# Minibinder mutations against the acyl-CoA thioesterase YbgC

Target, bacterial acyl-CoA thioesterase YbgC: MEKIHVYERDAYYYETDKMSVVHHSNYIRWFEEARVNFMKKVGYPYDFMESQGIMMPVLSAQCSYKNSVHFGDTVLIYASISKFNGFKMEVQYKICDKKTGELRATGSTTHCFTDMSMKPLRIKKNHPEIFKIFDEVSPTELF

Starting binder: HNPNMTKKERAQEKFDKLADEIYAVLMMIVLKIKTPKAQEVVFRKLQKIGDDPKLSLKQYIDKSEKVLNEHMSDIDMTRKEVDDKVDEMRRIIQ

All structures were computed rather than measured, and every statement about binding is a prediction drawn from the modeled interface.

## Helix 2 and the target loop around F87

Trial 1 introduced Q39D+F43R+R44K into binder helix 2, and predicted binding was weaker than for the starting design, which remained the reference. D39 turned a hydrogen bond with target K88 into a salt bridge, while R43 lay against target N85 and F87, as F43 had. K44 lost a marginal contact with target N85, and binder E40 lost its hydrogen bond to that residue. A charged arginine may have been a poor substitute for a ring beside the nonpolar target F87.

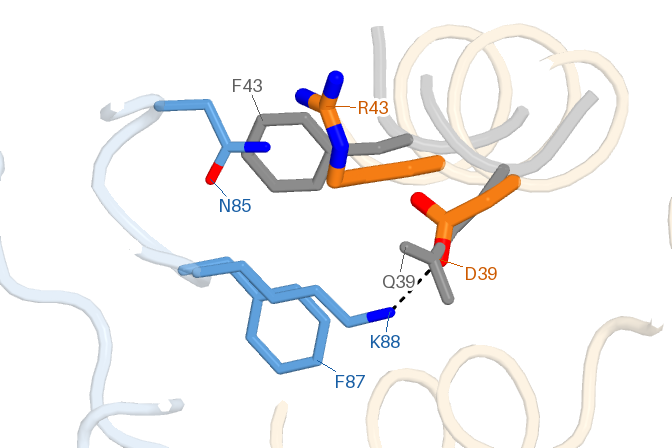
F43R and Q39D beside target N85, F87 and K88, with old side chains in gray, new ones in orange and target residues in blue. Only one of the repeated predictions is pictured each time, with dashes for its possible hydrogen bonds; the text follows the consensus of the predictions, so the two can differ.

In trial 2, E40K+F43D+Q47M made predicted binding much weaker. The variant could not be placed reliably, so its contacts were unknown. In the reference, E40 hydrogen-bonded to target N85, F43 rested on target N85 and F87, and Q47 grazed target N85 and K124. Putting a short, charged aspartate where a ring had covered the target loop was one plausible cause.

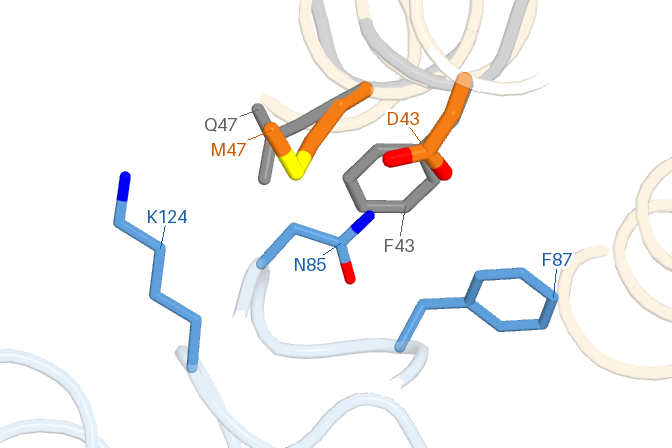
F43D and Q47M near target N85, F87 and K124, with the variant overlaid on the reference pose.

## Helix 1 and the target surface from F87 to N126

Trial 3 combined D20L+Y23F+V30F+L31R in helix 1 and gave far weaker predicted binding. No dependable complex emerged. Leucine could not reproduce the salt bridge from D20 to target R122 or its hydrogen bond to target N126, and Y23, which lay on target L121 and R122, lost its hydroxyl. The other mutations added bulk and charge where V30 touched target F87 and L31 touched target L59 and F87.

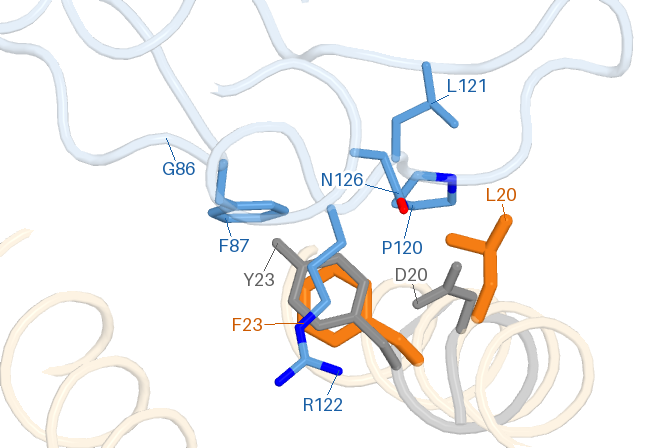
D20L and Y23F near target L121, R122 and N126, with the variant superimposed on the reference pose.

Predicted binding was also much weaker in trial 4, with Y23Q+L31I+Q39E. The binder's position was uncertain. Glutamine removed the broad ring that had covered target L121 and R122, perhaps the most disruptive change. Isoleucine altered the shape facing target L59 and F87, whereas glutamate offered a complementary charge to target K88, the hydrogen-bond partner of Q39.

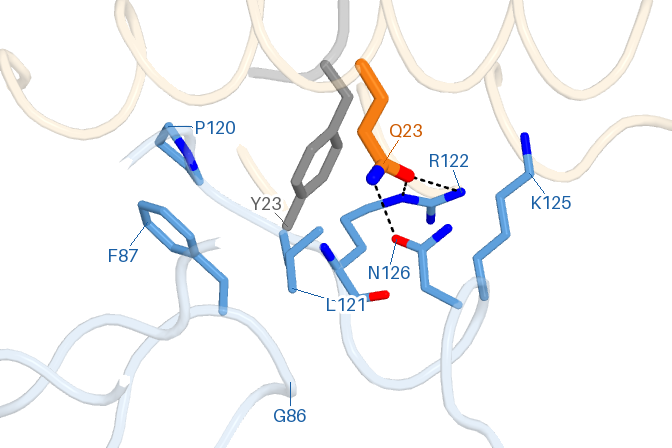
Y23Q among target P120, L121, R122 and neighboring residues.

Y23S+M28Y+E40S, in trial 5, weakened predicted binding sharply. Again there was no trustworthy model of the complex. Serine was probably too short to replace either Y23 against target L121 and R122 or E40 at target N85. Tyrosine also put a rigid ring where the flexible M28 had met target P120.

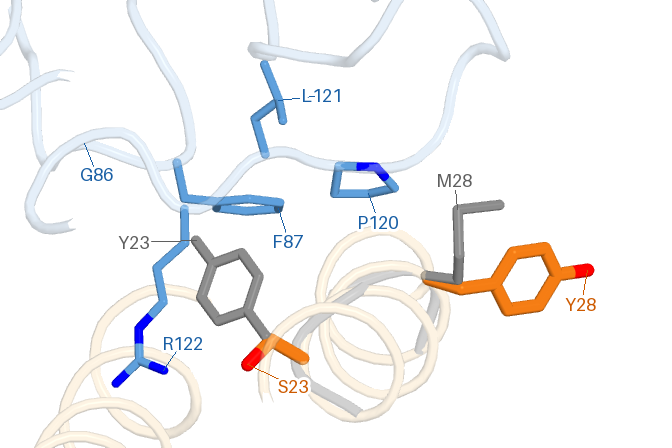
Y23S and M28Y near target P120, L121 and R122, with the variant placed in the reference pose.

## Positions facing target N85, F87 and P120

Trial 6 tested A24S+E40S+F43Y+R44H, for which predicted binding was much weaker. S24 exchanged packing on target K119 for a hydrogen bond to the backbone of target P120. Y43 kept the contacts of F43 and added a hydrogen bond to the target N85 backbone. However, neither S40 nor H44 stayed in touch with the target. The new bonds may not have repaid the loss of the one between E40 and target N85.

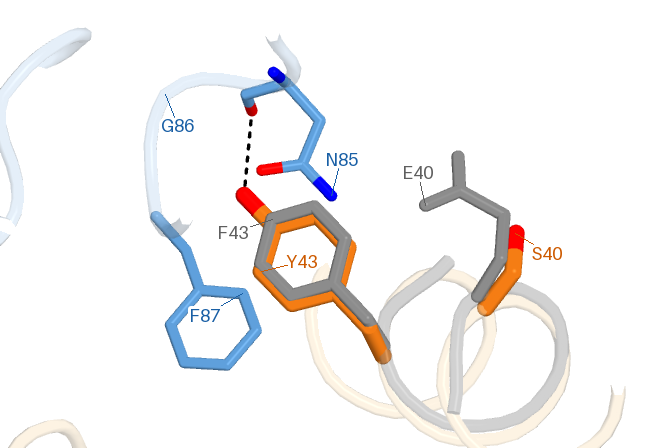
F43Y and E40S beside target N85, G86 and F87.

With M27T+E40T+Q47N, trial 7 produced a large drop in predicted binding. T27 still touched target F87 and P120, but the shorter T40 and N47 made no lasting contact. Binder Q39 gained packing on target F87, while L31 lost target L59 and F43 lost target N85. A looser hold on target N85 and a polar group in a nonpolar site could each have contributed.

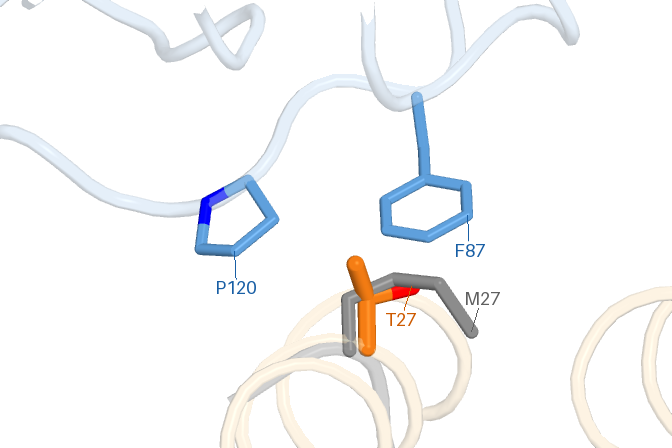
M27T next to target F87 and P120.

Trial 8, D20S+M27I+E40H+D51Q, left predicted binding far weaker. No convincing binding orientation was found. D20 and D51 had formed salt bridges with target R122 from different helices, and neutralizing them probably removed an important attraction. The packing of M27 on target F87 and P120 and the hydrogen bond from E40 to target N85 were put at risk as well.

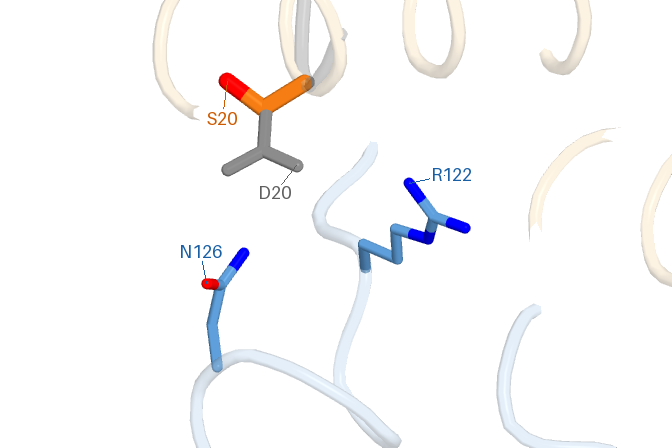
D20S near target R122 and N126, with the variant overlaid on the reference pose.

For Y23M+E40L+F43W in trial 9, predicted binding fell far below that of the reference. The model did not settle on a reliable arrangement. M23 lacked the ring that had rested on target L121 and R122, and the leucine side chain could not hydrogen-bond to target N85. Tryptophan preserved aromatic character beside target F87, though its fit could not be judged.

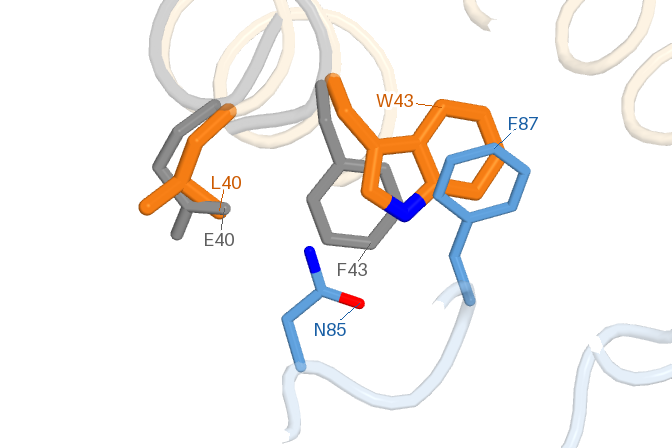
F43W and E40L near target N85 and F87, with the variant superimposed on the reference pose.

## Target R122 and the surrounding contacts

In trial 10, A19L+M28I+V30A+D51T gave much weaker predicted binding. L19 packed on target R122, which A19 had only brushed, and I28 and A30 kept their contacts with target P120 and F87, respectively. Binder Q39 also reached target F87. T51, however, lost the salt bridge to target R122, and the backbone hydrogen bond from binder G50 to that arginine disappeared. Added nonpolar contact apparently did not replace this polar anchoring.

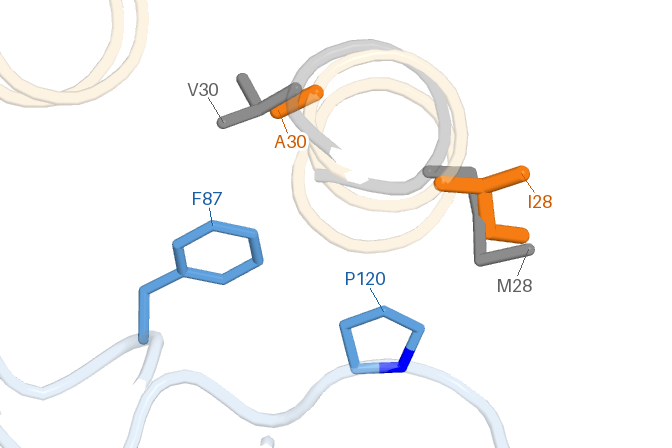
M28I and V30A beside target P120 and F87.

Trial 11 carried Q39M+R44M+D51K, and predicted binding was greatly weakened. The variant had no well-defined placement. D51K reversed the charge that had paired with target R122, so repulsion was a likely factor. The methionines also replaced the hydrogen-bond partner of target K88 and a residue in slight contact with target N85.

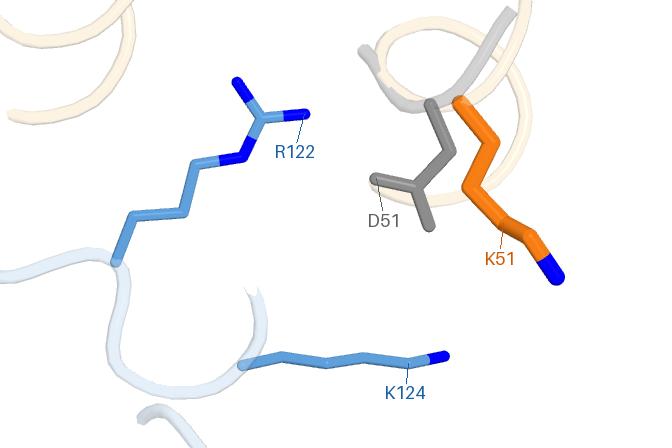
D51K near target R122 and K124, with the variant placed in the reference pose.

Much weaker predicted binding followed D20E+A24G+L31D+F43I in trial 12. The complex was too uncertain to assign contacts. E20 kept its charge but lengthened the side chain that had met target R122 and N126. Glycine removed the methyl group touching target K119 and may have destabilized helix 1. Beside target F87, L31D introduced a charge and F43I removed a ring, either of which could have spoiled the packing.

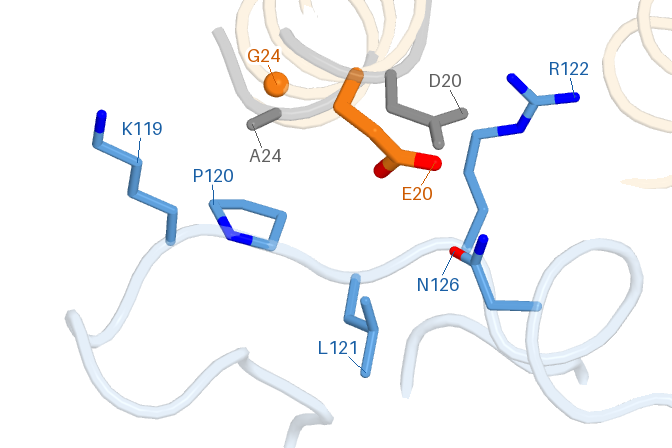
D20E and A24G near target K119, P120, R122 and N126.

Trial 13 made D20N+M28K+F43Y+D74E, and predicted binding was weaker. N20 preserved the hydrogen bond to target N126 but lost the salt bridge to target R122, a possible cost. K28 still touched target P120, though it brought positive charge toward a basic surface. Y43 again hydrogen-bonded to the target N85 backbone, and binder A24 and Q39 gained packing on target P120 and F87, respectively. Position 74, in helix 3, stayed clear of the target.

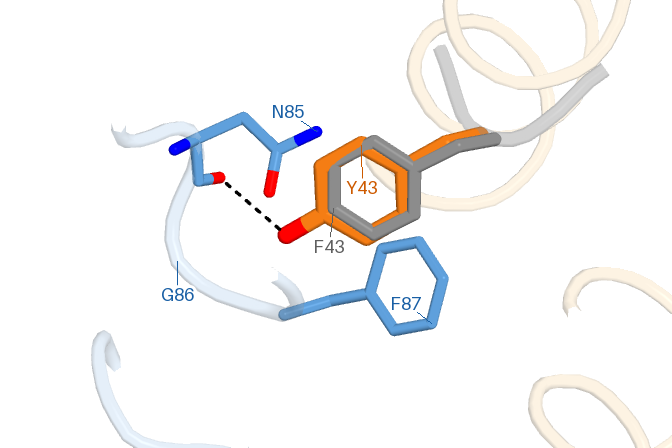
F43Y beside target N85, G86 and F87.

D20Y+Q39A+E40R+F43D, in trial 14, was predicted to bind far more weakly. No credible complex was obtained. The mutations replaced the polar partners of target R122, N126, K88 and N85, and again put aspartate in place of the ring on target F87. With so much changed, the loss could not be traced to any one position.

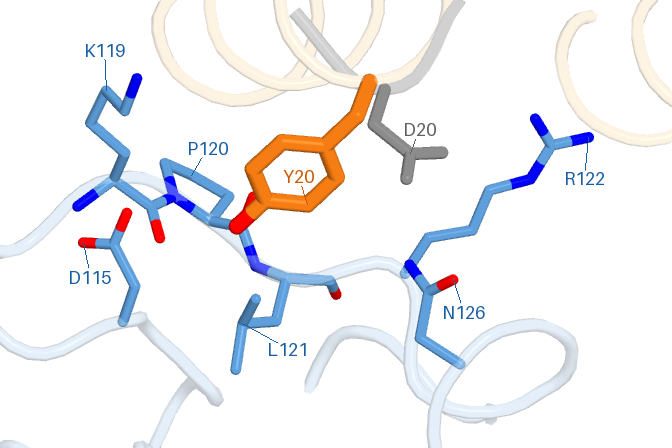
D20Y near target L121, R122 and N126, with the variant overlaid on the reference pose.

Trial 15 applied Y23L+A24L+L31I+Q39A, with much weaker predicted binding as the result. The binder again lacked a reliable position. L23 offered target L121 and R122 no aromatic face, and L24 may have crowded target K119. I31 reshaped the contact with target L59 and F87, while A39 could not hydrogen-bond to target K88.

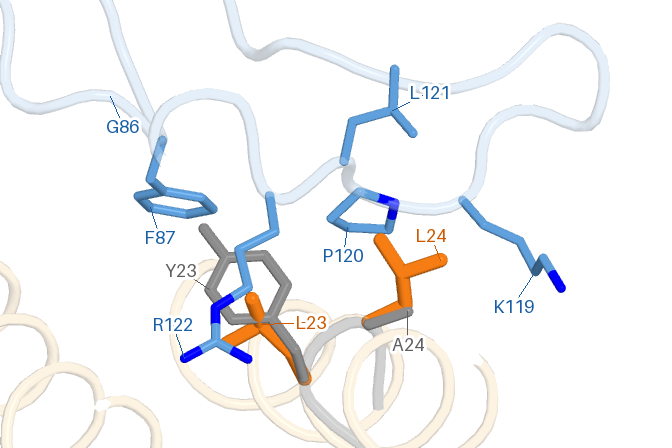
Y23L and A24L near target K119, L121 and R122, with the variant superimposed on the reference pose.

In trial 16, A19D+Q39E+Q47D made predicted binding stronger, and this variant became the reference. A19 and Q47 had been at the margin of the interface, but D19 formed salt bridges with target R122 and K125, and D47 with target R122 and K124. E39 replaced a hydrogen bond to target K88 with packing and a salt bridge. Binder D51 also paired with target K124, although L31 lost target L59. The gain probably came from matching a basic surface with acids while keeping the existing anchors. Q39E had also appeared in trial 4, so its effect could not be read apart from its companions.

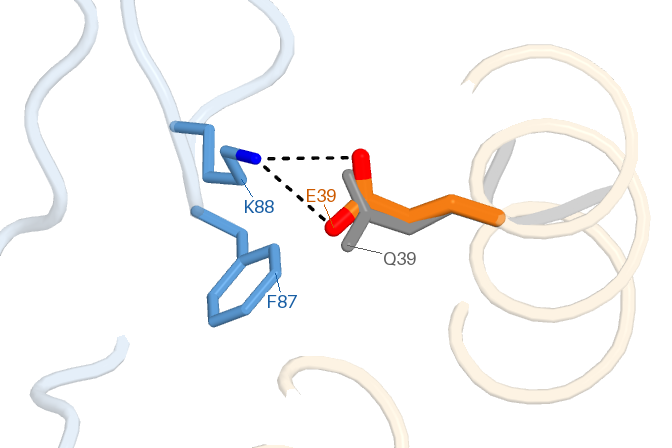
Q39E beside target F87 and K88.

## The patch around target F87 and P120

Trial 17 added M27A+L31F+F43Y+D76A to that reference, and predicted binding was stronger. A27 still touched target F87 and P120. Where L31 had met only target F87, F31 also reached target K88 and C112, so the smaller residue one turn away may have made room for a better-fitting ring. Y43 packed on target N85 and F87 without its earlier hydrogen bond, and loop position 76 stayed away from the target.

Binder A24, E39 and D51 gained packing on target K119, F87 and K124, respectively. Binder D19 lost its salt bridge to target R122, and D16 and D20 lost packing on target K125. No mutation could be credited alone, and all four were carried into the new reference.

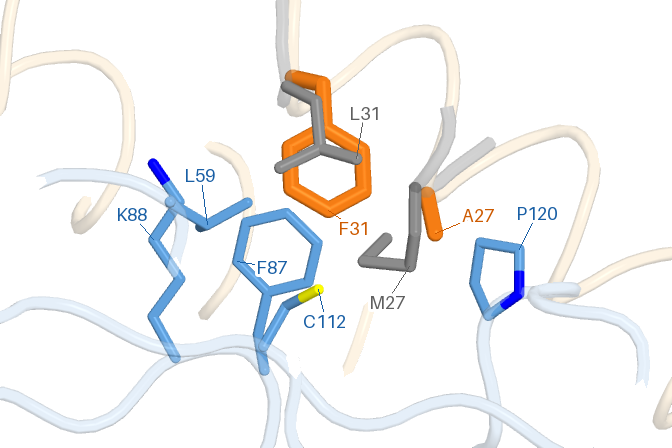
L31F and M27A among target L59, F87, K88, C112 and P120.

Predicted binding was much weaker with E21D+A27N+Y60W in trial 18. D21 kept the salt bridge to target K119, and W60 in helix 3 only grazed target R122, as Y60 had. N27 still touched target F87 and P120, but its polar amide probably suited them poorly. Binder D47 lost its salt bridge and backbone hydrogen bond to target R122, and D51 its packing on target K124. Binder D19 regained its salt bridge to target R122 and packed on target K125, evidently without compensating.

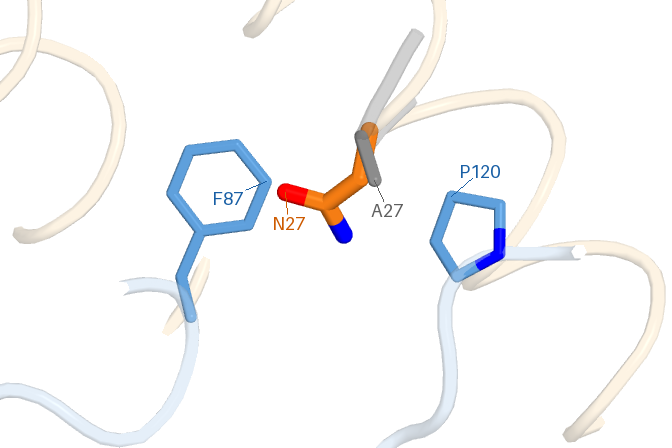
A27N next to target F87 and P120.

Trial 19 introduced A27M+M28E+T78S, and the variant was predicted to bind more weakly than the reference. M27 touched target F87 and P120, as alanine had, but E28 lost the packing of M28 on target P120. Loop position 78 remained outside the interface. Binder D16 gained packing and a salt bridge with target K125, while A24 and D51 lost packing on target K119 and K124, respectively. Uncovering the target proline or crowding binder F31 could have explained the decline.

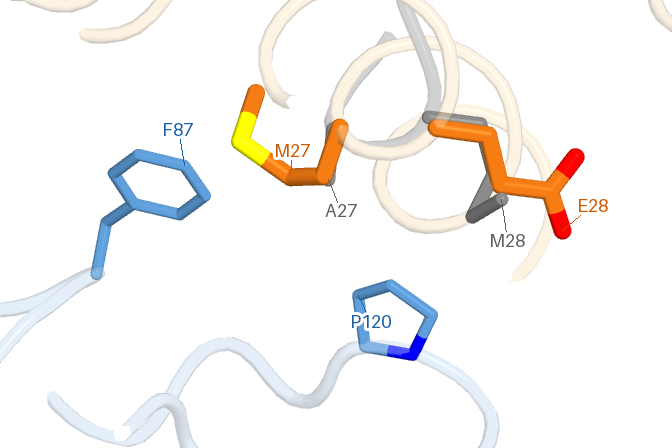
A27M and M28E beside target F87 and P120.

## The final design and the target's preferences

The best design was that of trial 17, which carried A19D+M27A+L31F+Q39E+F43Y+Q47D+D76A. Its interface was modeled with confidence, and its predicted binding was stronger than that of the starting design.

Final binder: HNPNMTKKERAQEKFDKLDDEIYAVLAMIVFKIKTPKAEEVVYRKLDKIGDDPKLSLKQYIDKSEKVLNEHMSDIAMTRKEVDDKVDEMRRIIQ

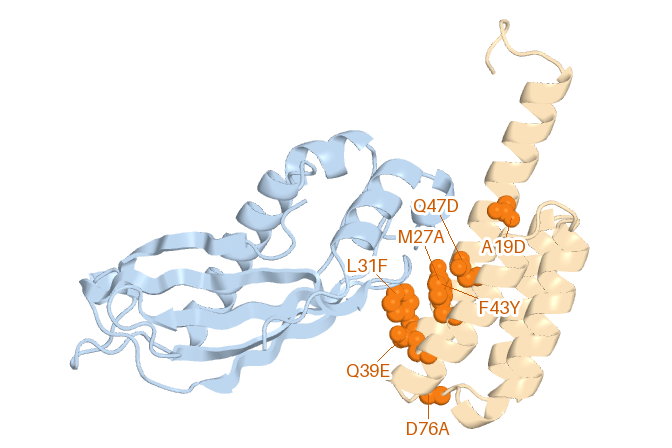
The final complex, with the target in pale blue, the binder in pale orange and side chains that differ from the start as orange spheres.

The predictions favored acidic residues facing the target's basic side chains: binder D47 and D51 at target R122 and K124, D19 at target K125, E21 at target K119 and E39 at target K88. They also favored keeping binder D20 and E40, which hydrogen-bonded to target N126 and N85, respectively. The backbone of binder G50 added hydrogen bonds to target R122 and K125.

Over the nonpolar surface, the predictions favored aromatic rings supported by aliphatic side chains. Binder Y23 covered target P120, L121 and R122, while F31 and Y43 lay against target F87. Small residues at binder positions 24 and 27, together with M28 and V30, completed the packing.

Every variant that replaced binder Y23, E40 or D51 had much weaker predicted binding. The predictions also argued against removing the charge at binder position 20, placing polar side chains at 27, or placing charged ones at 28, 31 or 43. Because mutations were always made in groups, these preferences were inferred from combinations rather than established position by position.